User: The target is the flagellar export chaperone FliS from Chryseomicrobium aureum.

Target sequence: MYNASQIYQTNAVQTASPQELSLMLYNGCLKFIKLASRALEEKNIEQKHIHLVKAQAIITQFRITLDMDIPISKDLDALYMFINEKLIEANTTNNQETLALAEDLVRELRDTWKTMMTGTVTV

Starting minibinder sequence: MDIEELFAALMELVRSIDDDEEDEEKAINERTELFVKLAKEEGMPPESGMKAAAYLLQYYRENPDEISQKDFIRGFKIALRAYAKLMVERARQ

Here is the predicted structure of the unmutated complex.
Amino acid sequence: MYNASQIYQTNAVQTASPQELSLMLYNGCLKFIKLASRALEEKNIEQKHIHLVKAQAIITQFRITLDMDIPISKDLDALYMFINEKLIEANTTNNQETLALAEDLVRELRDTWKTMMTGTVTV
Amino acid sequence: MDIEELFAALMELVRSIDDDEEDEEKAINERTELFVKLAKEEGMPPESGMKAAAYLLQYYRENPDEISQKDFIRGFKIALRAYAKLMVERARQ
């Protein structure tokens, strides 16, 4: 017979809040952007491309899951669209400054969600 | 206050930061507090920070020569941090 401690651990893993999942995805996106930046410094264009495609997929996932019936979602989608445009531009031009811009924007979005998570006590 | 006025206030705050500011984070956080104070005084909803960030993004896209990338990033940070702060304050009420 399972004890309450095992049940709670299982539920926590299986029921991560939407905010916790979003934070994990933001961190994953940042990881891939940083790996792409390192690959670009090493002139490894193949690895840079692989990482940027993964970063773009995460941003696309954020856009797909937006509830467009919520007015703020329109504004947030515009931000995601711009970030993906910059990731595509960085990938095609191999421009470190464009990639750094995308990284800064994703990092600030991640930090915004983290602040709201810890401040609203919705975890 | 409408979004164009809020954006103008945001840009005034951004332009008050020295181009070669030695403590970038502190300068941004100080302006964030001023932007939050303004939003509260004008009765603006907490979502106004996100709307200001989106407006700034569209402005930068359409007018790339009028705002430097550095100033764009600074404004983006001020607006989003203000959004987060106002949302947290509302949730605690």
């Amino acid at each position: 017979m399972y004890n309450a401690s095992q049940i709670y651990q299982t539920n926590a893993v299986q029921t991560a809040s939407p905010q916790e999942l979003s934070l994990m995805l933001y961190n994953g996106c940042l990881k891939f952007i940083k790996l792409a930046s390192r690959a670009l410094e090493e002139k490894n264009i193949e690895q840079k491309h692989i990482h940027l495609v993964k970063a773009q997929a995460i941003i696309t996932q954020f856009r797909i899951t937006l509830d467009m019936d919520i007015p703020i979602s329109k504004d947030l989608d515009a931000l995601y669209m711009f970030i993906n445009e910059k990731l595509i531009e960085a990938n095609t031009t191999n421009n470190q400054e464009t990639l750094a811009l995308a990284e800064d924007l994703v990092r600030e979005l991640r930090d915004t969600w983290k602040t709201m998570m810890t401040g609203t006590v919705t975890v | 206050m409408d979004i164009e006025e809020l954006f103008a206030a945001l840009m005034e705050l951004v332009r008050s930061i020295d181009d070669d500011e030695e403590d970038e984070e502190k300068a941004i956080n100080e302006r964030t507090e001023l932007f939050v104070k303004l939003a509260k005084e004008e009765g603006m909803p907490p979502e106004s920070g996100m709307k200001a960030a989106a407006y700034l993004l569209q402005y930068y896209r359409e007018n790339p020569d009028e705002i430097s990338q550095k100033d764009f990033i600074r404004g983006f940070k001020i607006a989003l941090r203000a959004y987060a702060k106002l949302m947290v304050e509302r949730a605690r009420q």

Reply: All structures and outcomes here are computed, so each verdict reflects a predicted interface and no measured affinity.

User: What happens with lysine in place of Met50 and glycine in place of Ala54, in the binder's helix 3?

Reply: Predicted affinity falls sharply from the starting design, which remains the reference. Met50 rests against the target's Ile72 and Leu76, and Ala54 against its Asp75, but the candidate has no reliable modelled pose. A charge on that hydrophobic patch or a helix loosened by glycine could be responsible.

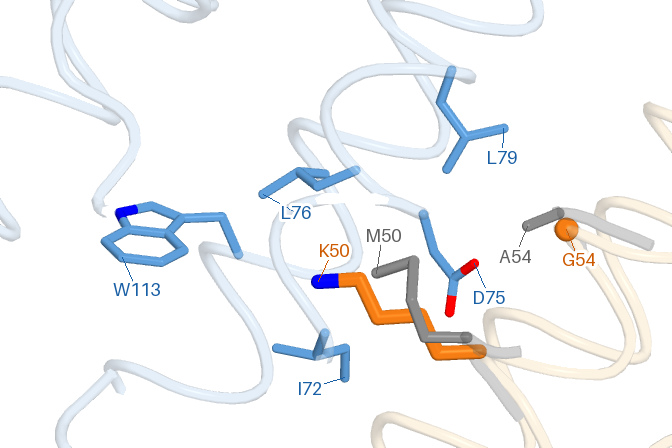
Lysine for Met50 and glycine for Ala54 near target Ile72, Asp75 and Leu76, with old side chains gray, new ones orange and target residues blue. Here and below, any dashes link polar atoms that lie close in one sampled model; the discussion ignores those that don't recur across predictions.

User: And lysine in place of Ala54, with arginine in place of Phe76 in helix 4?

Reply: The pair is computed to be strongly unfavorable, with no convincing placement on the target. Phe76 normally lies against the target's Leu79, Leu105 and Glu108. Arginine probably suits those leucines poorly, though lysine crowding the small Ala54 site could also contribute.

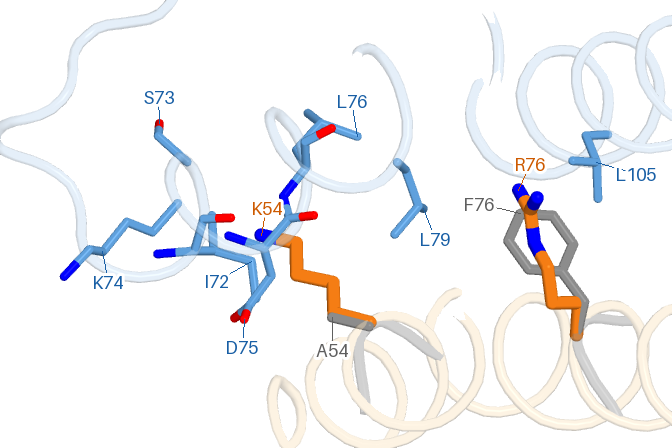
Arginine for Phe76 and lysine for Ala54, laid onto the earlier design's pose near target Asp75, Leu79 and Leu105.

User: What about isoleucine in place of Val88, late in helix 4?

Reply: This candidate is expected to be a stronger binder and becomes the reference. Valine touches the target's Thr115 and Gly119; isoleucine keeps both and also reaches Met116 and Val121. Its extra carbon seems to extend the hydrophobic packing, although the binder's Ala84 loses touch with target Thr112.

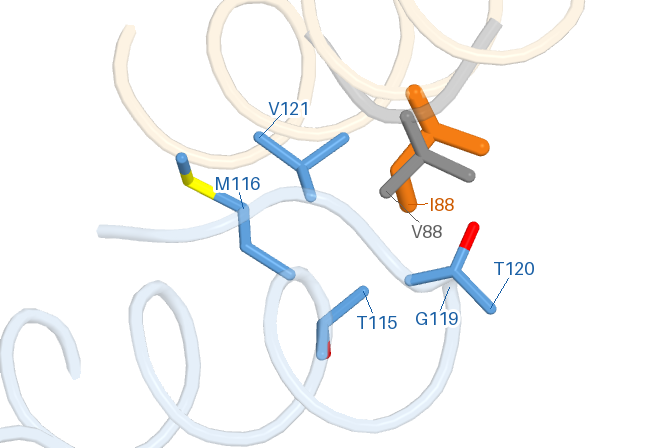
Isoleucine for Val88 beside target Thr115, Met116, Gly119 and Val121.

User: With Ile88 carried forward, how does valine in place of Ala91 fare?

Reply: It is predicted to be neutral, so alanine stays. Ala91 touches the target's Val121, while valine finds no lasting partner. This contact near the binder's end apparently contributes little.

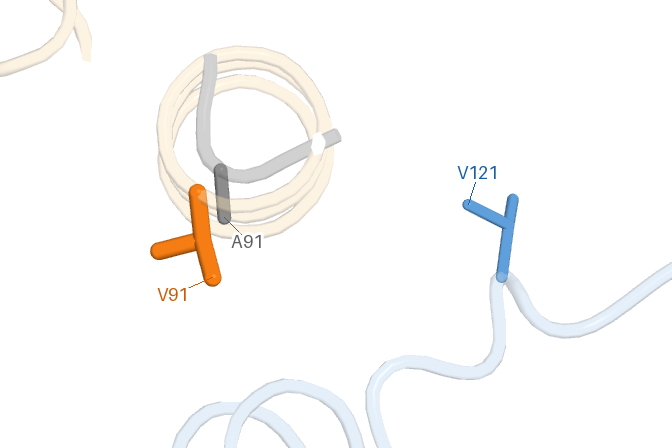
Valine for Ala91, shown with target Val121.

User: What does alanine in place of Leu80 do in helix 4?

Reply: Predicted affinity hardly moves, and the reference stands. Leucine lies against the target's Glu108 and Leu109, whereas alanine only grazes Glu108 and Thr112. The binder's Phe76 now reaches target Leu109, which may make up for the lost bulk.

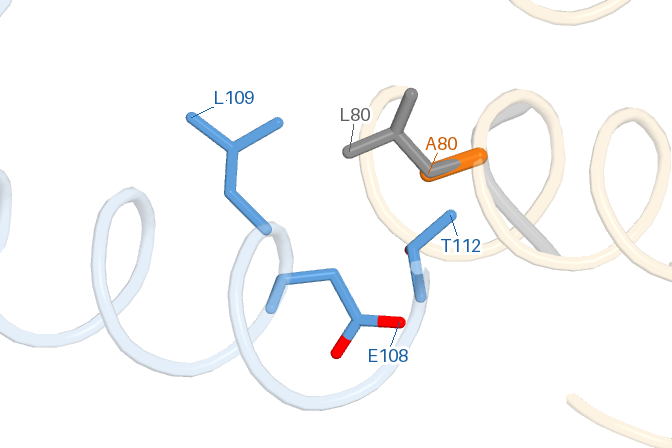
Alanine for Leu80 near target Glu108, Leu109 and Thr112.

User: How about glutamine in place of Ala84 and threonine in place of Ile88?

Reply: The modelled interaction gets much weaker. Gln84 trades alanine's contact with target Met116 for packing and a hydrogen bond with Thr115. Thr88 only brushes Met116, giving up the rest of isoleucine's patch. Losing nonpolar coverage is a plausible cause, but the two substitutions cannot be judged separately.

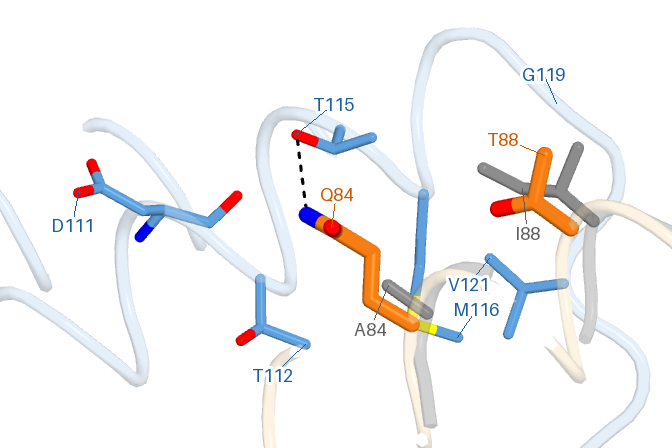
Threonine for Ile88 and glutamine for Ala84 near target Thr115, Met116, Gly119 and Val121.

User: Suppose we put serine in place of Ala54 and lysine in place of Arg81?

Reply: Together they are predicted to be neutral and are not kept. Serine stays against the target's Asp75 and adds a hydrogen bond to it, while lysine preserves arginine's packing and salt bridge with target Glu108. The new bond may merely replace bonds to water.

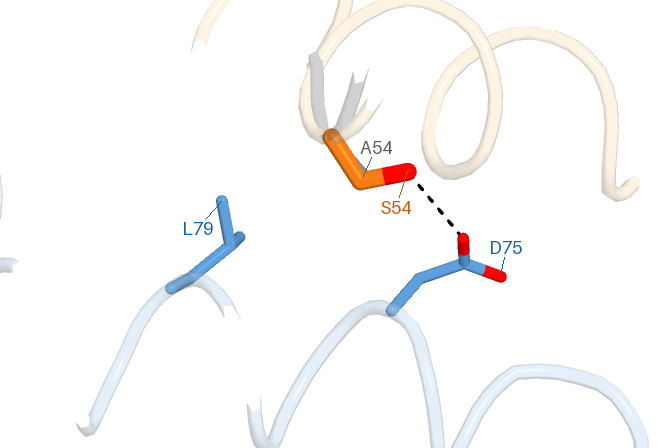
Serine for Ala54 beside target Asp75 and Leu79.

User: What follows from arginine in place of Ile73, early in helix 4?

Reply: Predicted affinity falls. Like isoleucine, arginine touches the target's Leu101 and Asp104, and it adds a salt bridge to Asp104 and a hydrogen bond to the Ala100 backbone. The binder's Lys77 also pairs with Asp104, but its Gln69 loses a hydrogen bond to the backbone of target Glu97. The added polar contacts may not repay that loss and the cost of placing a charge beside Leu101.

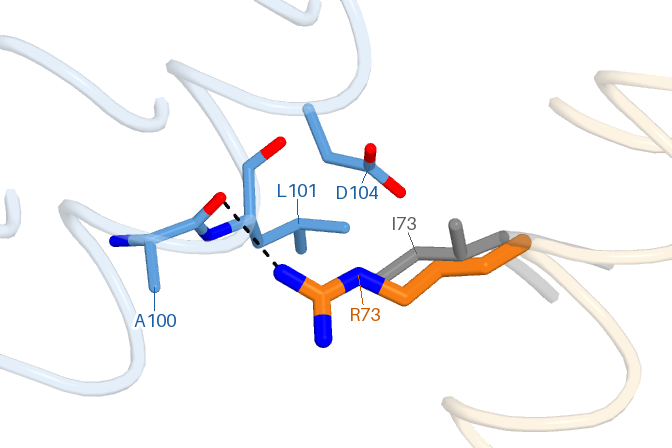
Arginine for Ile73 with target Ala100, Leu101 and Asp104.

User: And tryptophan in place of Glu47 in helix 3, with lysine in place of Phe76?

Reply: This candidate is expected to be a far weaker binder. Its pose is too uncertain to show what replaces Glu47's contact with target Ile72, or Phe76's with the target leucines. A positive charge at position 76 is again a suspect, though the bulky tryptophan may share the blame.

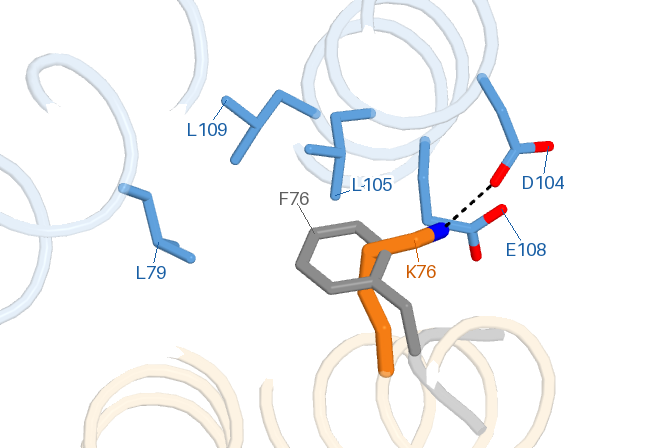
Lysine for Phe76 near target Leu79, Leu105, Glu108 and Leu109.

User: What about tyrosine in place of Leu80?

Reply: The modelled interaction is about as strong as before, so leucine stays. Tyrosine keeps the target's Leu109 and exchanges Glu108 for Thr112, while the binder's Met50 shifts from target Leu76 to Asp75. With alanine also tolerated, position 80 appears permissive about size.

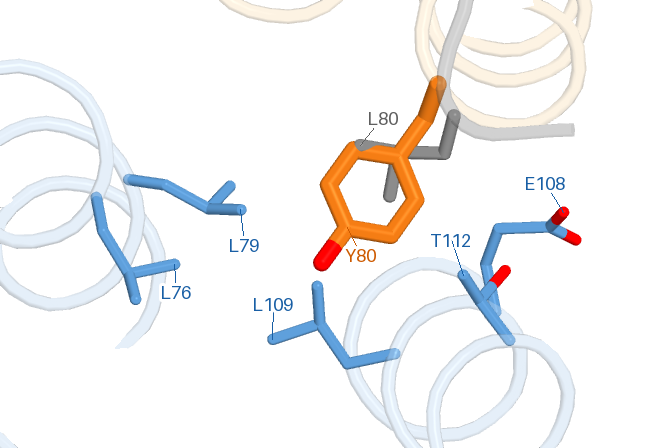
Tyrosine for Leu80 near target Glu108, Leu109 and Thr112.

User: Does isoleucine in place of Met87, in helix 4, change anything?

Reply: It is computed to be neutral and is not carried forward. Both side chains rest on the target's Met116, so either hydrophobic shape seems adequate. The binder's Ala91 gains contact with target Thr120, and its Arg92 a hydrogen bond to the Gly119 backbone, without a clear predicted benefit.

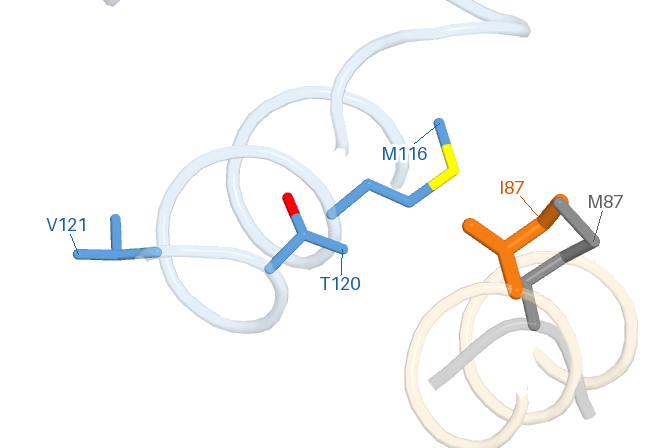
Isoleucine for Met87 beside target Met116, Thr120 and Val121.

User: How do tryptophan in place of Leu57 and methionine in place of Phe72 fare?

Reply: They are predicted to be highly deleterious, and no dependable pose emerges. In the reference, Leu57 from helix 3 meets the target's Leu79 and Phe82, while Phe72 from helix 4 meets Phe82, Leu101 and Leu105. Both replacements are hydrophobic, which suggests that shape matters here, though either could be at fault.

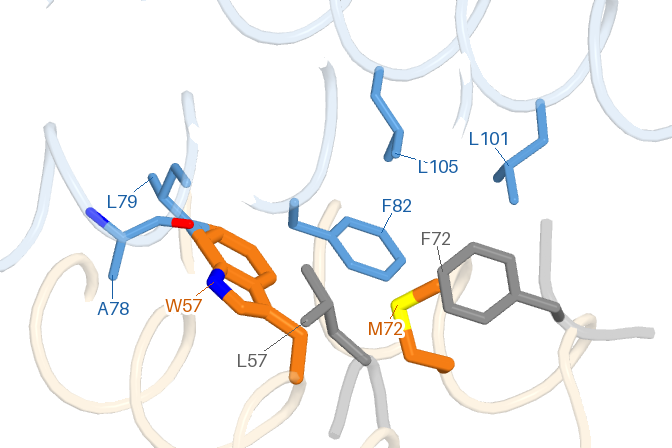
Tryptophan for Leu57 and methionine for Phe72 near target Leu79, Phe82, Leu101 and Leu105.

User: What happens with glycine in place of Phe76?

Reply: Predicted affinity drops steeply. The ring that covers target Leu79 and Leu105 is gone, and the binder cannot be placed with confidence. This substitution isolates position 76. Glycine may also weaken the helix, but together with the arginine and lysine candidates it points to a need for a large hydrophobic side chain.

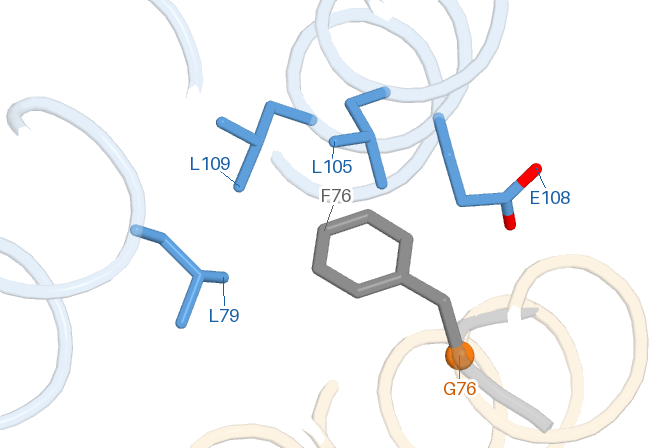
Glycine for Phe76 near target Leu79, Leu105, Glu108 and Leu109.

User: And valine in place of Arg92, at the end of helix 4?

Reply: Predicted affinity is essentially unchanged, and arginine stays. It only skims the target's Gly119 in the reference, and valine makes no persistent contact, so there seems to be little to lose.

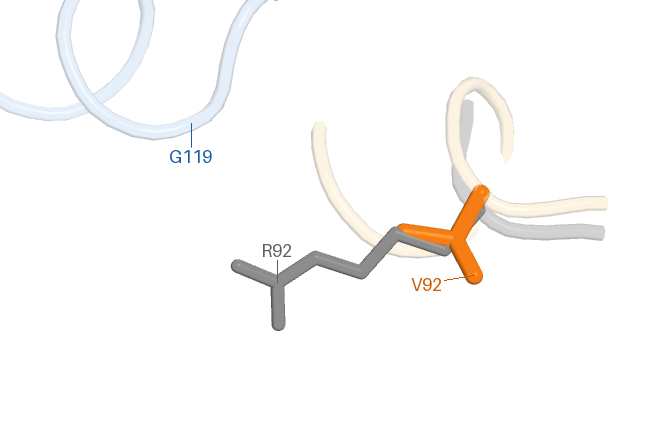
Valine for Arg92, shown with target Gly119.

User: What about glutamate in place of Leu34 in helix 2, and glutamate in place of Lys51 in helix 3?

Reply: The pair is computed to be favorable, and this candidate becomes the reference. Position 34 has no stable target contact before or after. Lys51's salt bridge to target Asp75 gives way to a faint touch by glutamate, and the binder's Met50 loses target Leu76. These contacts do not explain the gain, and neither substitution can be credited alone.

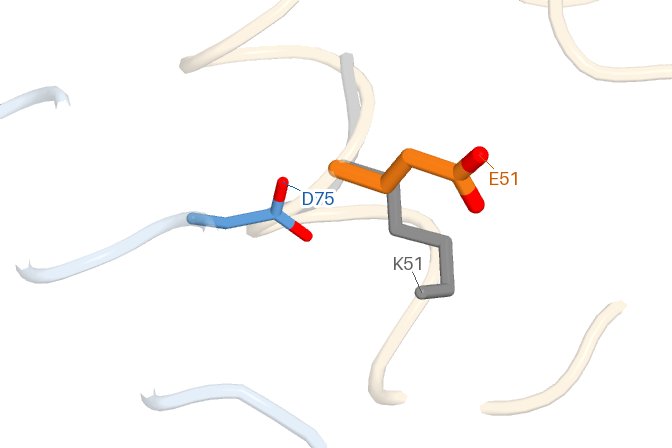
Glutamate for Lys51 beside target Asp75.

User: Keeping both glutamates, what do tyrosine in place of Arg61 and glutamate in place of Ala84 do?

Reply: The modelled interaction weakens greatly. Tyrosine loses arginine's salt bridge to the target's Glu85 and scarcely reaches it. Glu84 lies against target Thr115 and Met116, while the binder's Tyr83 loses target Trp113 and its Ile88 loses Gly119. The missing bridge, a charge intruding on this largely nonpolar patch, or both may be the cause.

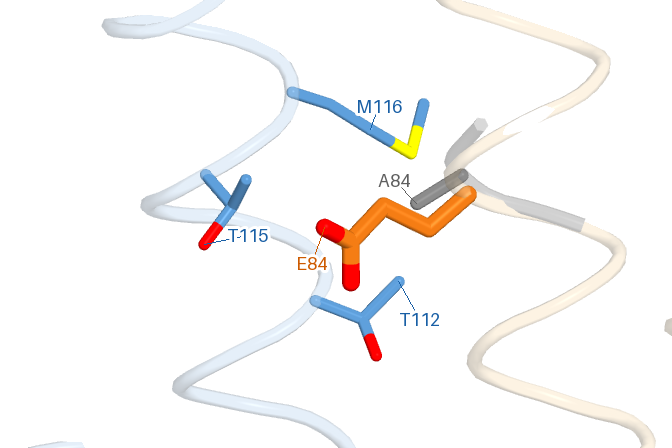
Glutamate for Ala84 near target Thr112, Thr115 and Met116.

User: How about tryptophan in place of Ile73 and isoleucine in place of Lys77?

Reply: The combination is computed to be very unfavorable, leaving no trustworthy pose. Ile73 normally fits against the target's Leu101 and Asp104, and Lys77 against its Glu108. Tryptophan may be too bulky, and isoleucine removes a positive charge from beside an acidic surface.

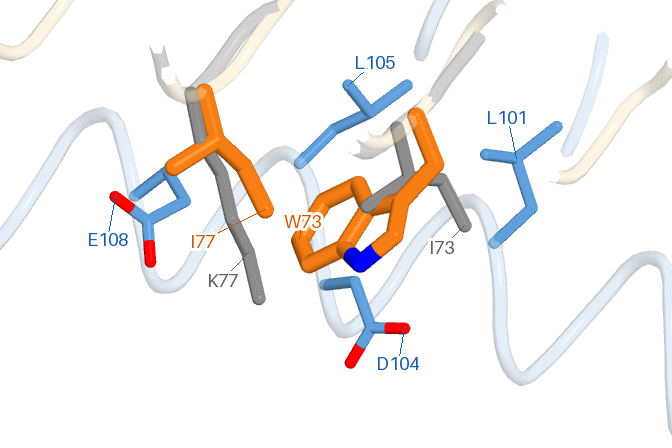
Tryptophan for Ile73 and isoleucine for Lys77 near target Leu101, Asp104 and Glu108.

User: What does lysine in place of Arg61 do in helix 3?

Reply: It is predicted to be neutral, so the reference keeps arginine. Lysine maintains the salt bridge with target Glu85 and also leans on Phe82. Either positive side chain appears to serve.

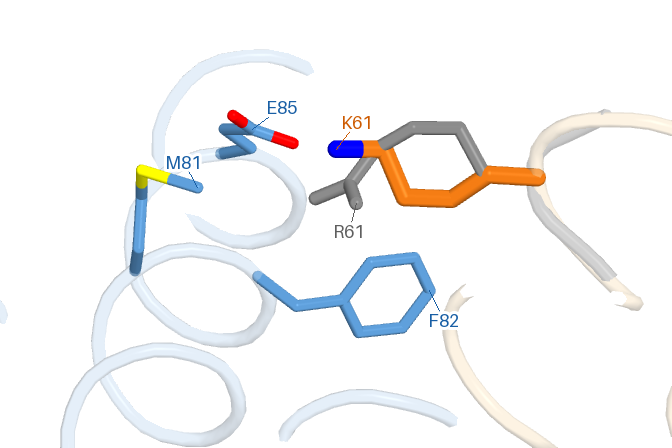
Lysine for Arg61 with target Met81, Phe82 and Glu85.

User: And glutamine in place of Glu51, with arginine in place of Tyr60?

Reply: This candidate is expected to be a much weaker binder. Gln51 sits more closely against target Asp75, but Arg60 abandons tyrosine's contact with target Phe82. The binder's Gln69 also loses its hydrogen bond to target Glu97, and its Arg81 its packing on Glu108. Losing the aromatic contact is a likely cause, though it is not isolated.

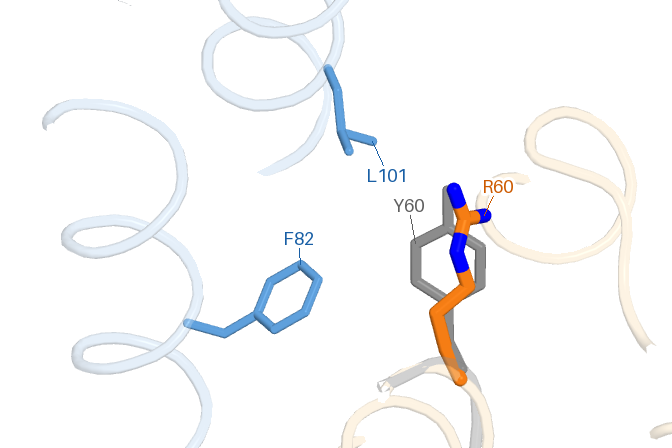
Arginine for Tyr60 near target Phe82 and Leu101.

User: Which design is best overall, and what does this target want?

Reply: The best carries Glu34, Glu51 and Ile88. It is expected to be a much stronger binder than the start, and its interface is modelled with confidence.

Final sequence: MDIEELFAALMELVRSIDDDEEDEEKAINERTEEFVKLAKEEGMPPESGMEAAAYLLQYYRENPDEISQKDFIRGFKIALRAYAKLMIERARQ

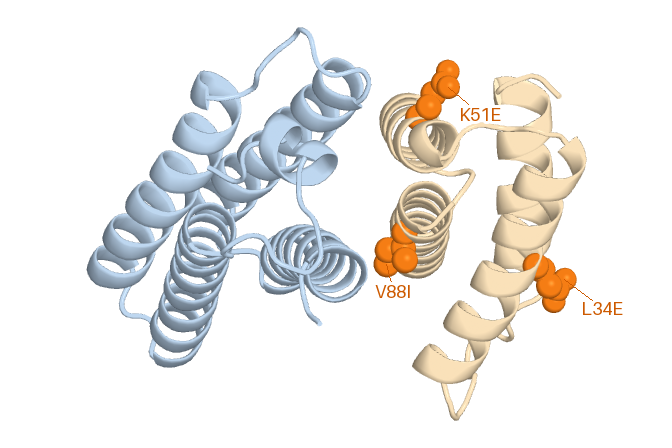
The final complex, with the target pale blue, the binder pale orange and side chains that differ from the start as orange spheres.

The predictions favor a hydrophobic face on binder helices 3 and 4. Leu57, Tyr60, Phe72, Ile73 and Phe76 cover the target's Leu79, Phe82, Leu101 and Leu105, with the clearest evidence for a large nonpolar residue at 76 and for isoleucine over arginine at 73. On one flank, binder Met50 meets target Ile72. Binder Tyr83, Ala84, Met87 and Ile88 gather around target Met116, where isoleucine is preferred to valine at 88.

At the edges, the predictions support a positive residue at binder positions 61 and 81, facing target Glu85 and Glu108, and alanine or serine at 54. Glu34 and Glu51 are favored as a pair, for unclear reasons. Positions 80, 87, 91 and 92 tolerate the substitutions tried.

They disfavor removing the ring at 76 and, mostly on the evidence of paired substitutions, putting charges on the hydrophobic face, tryptophan at 57 or 73, or larger polar residues at 84. An extra hydrogen bond or salt bridge does not by itself ensure higher predicted affinity.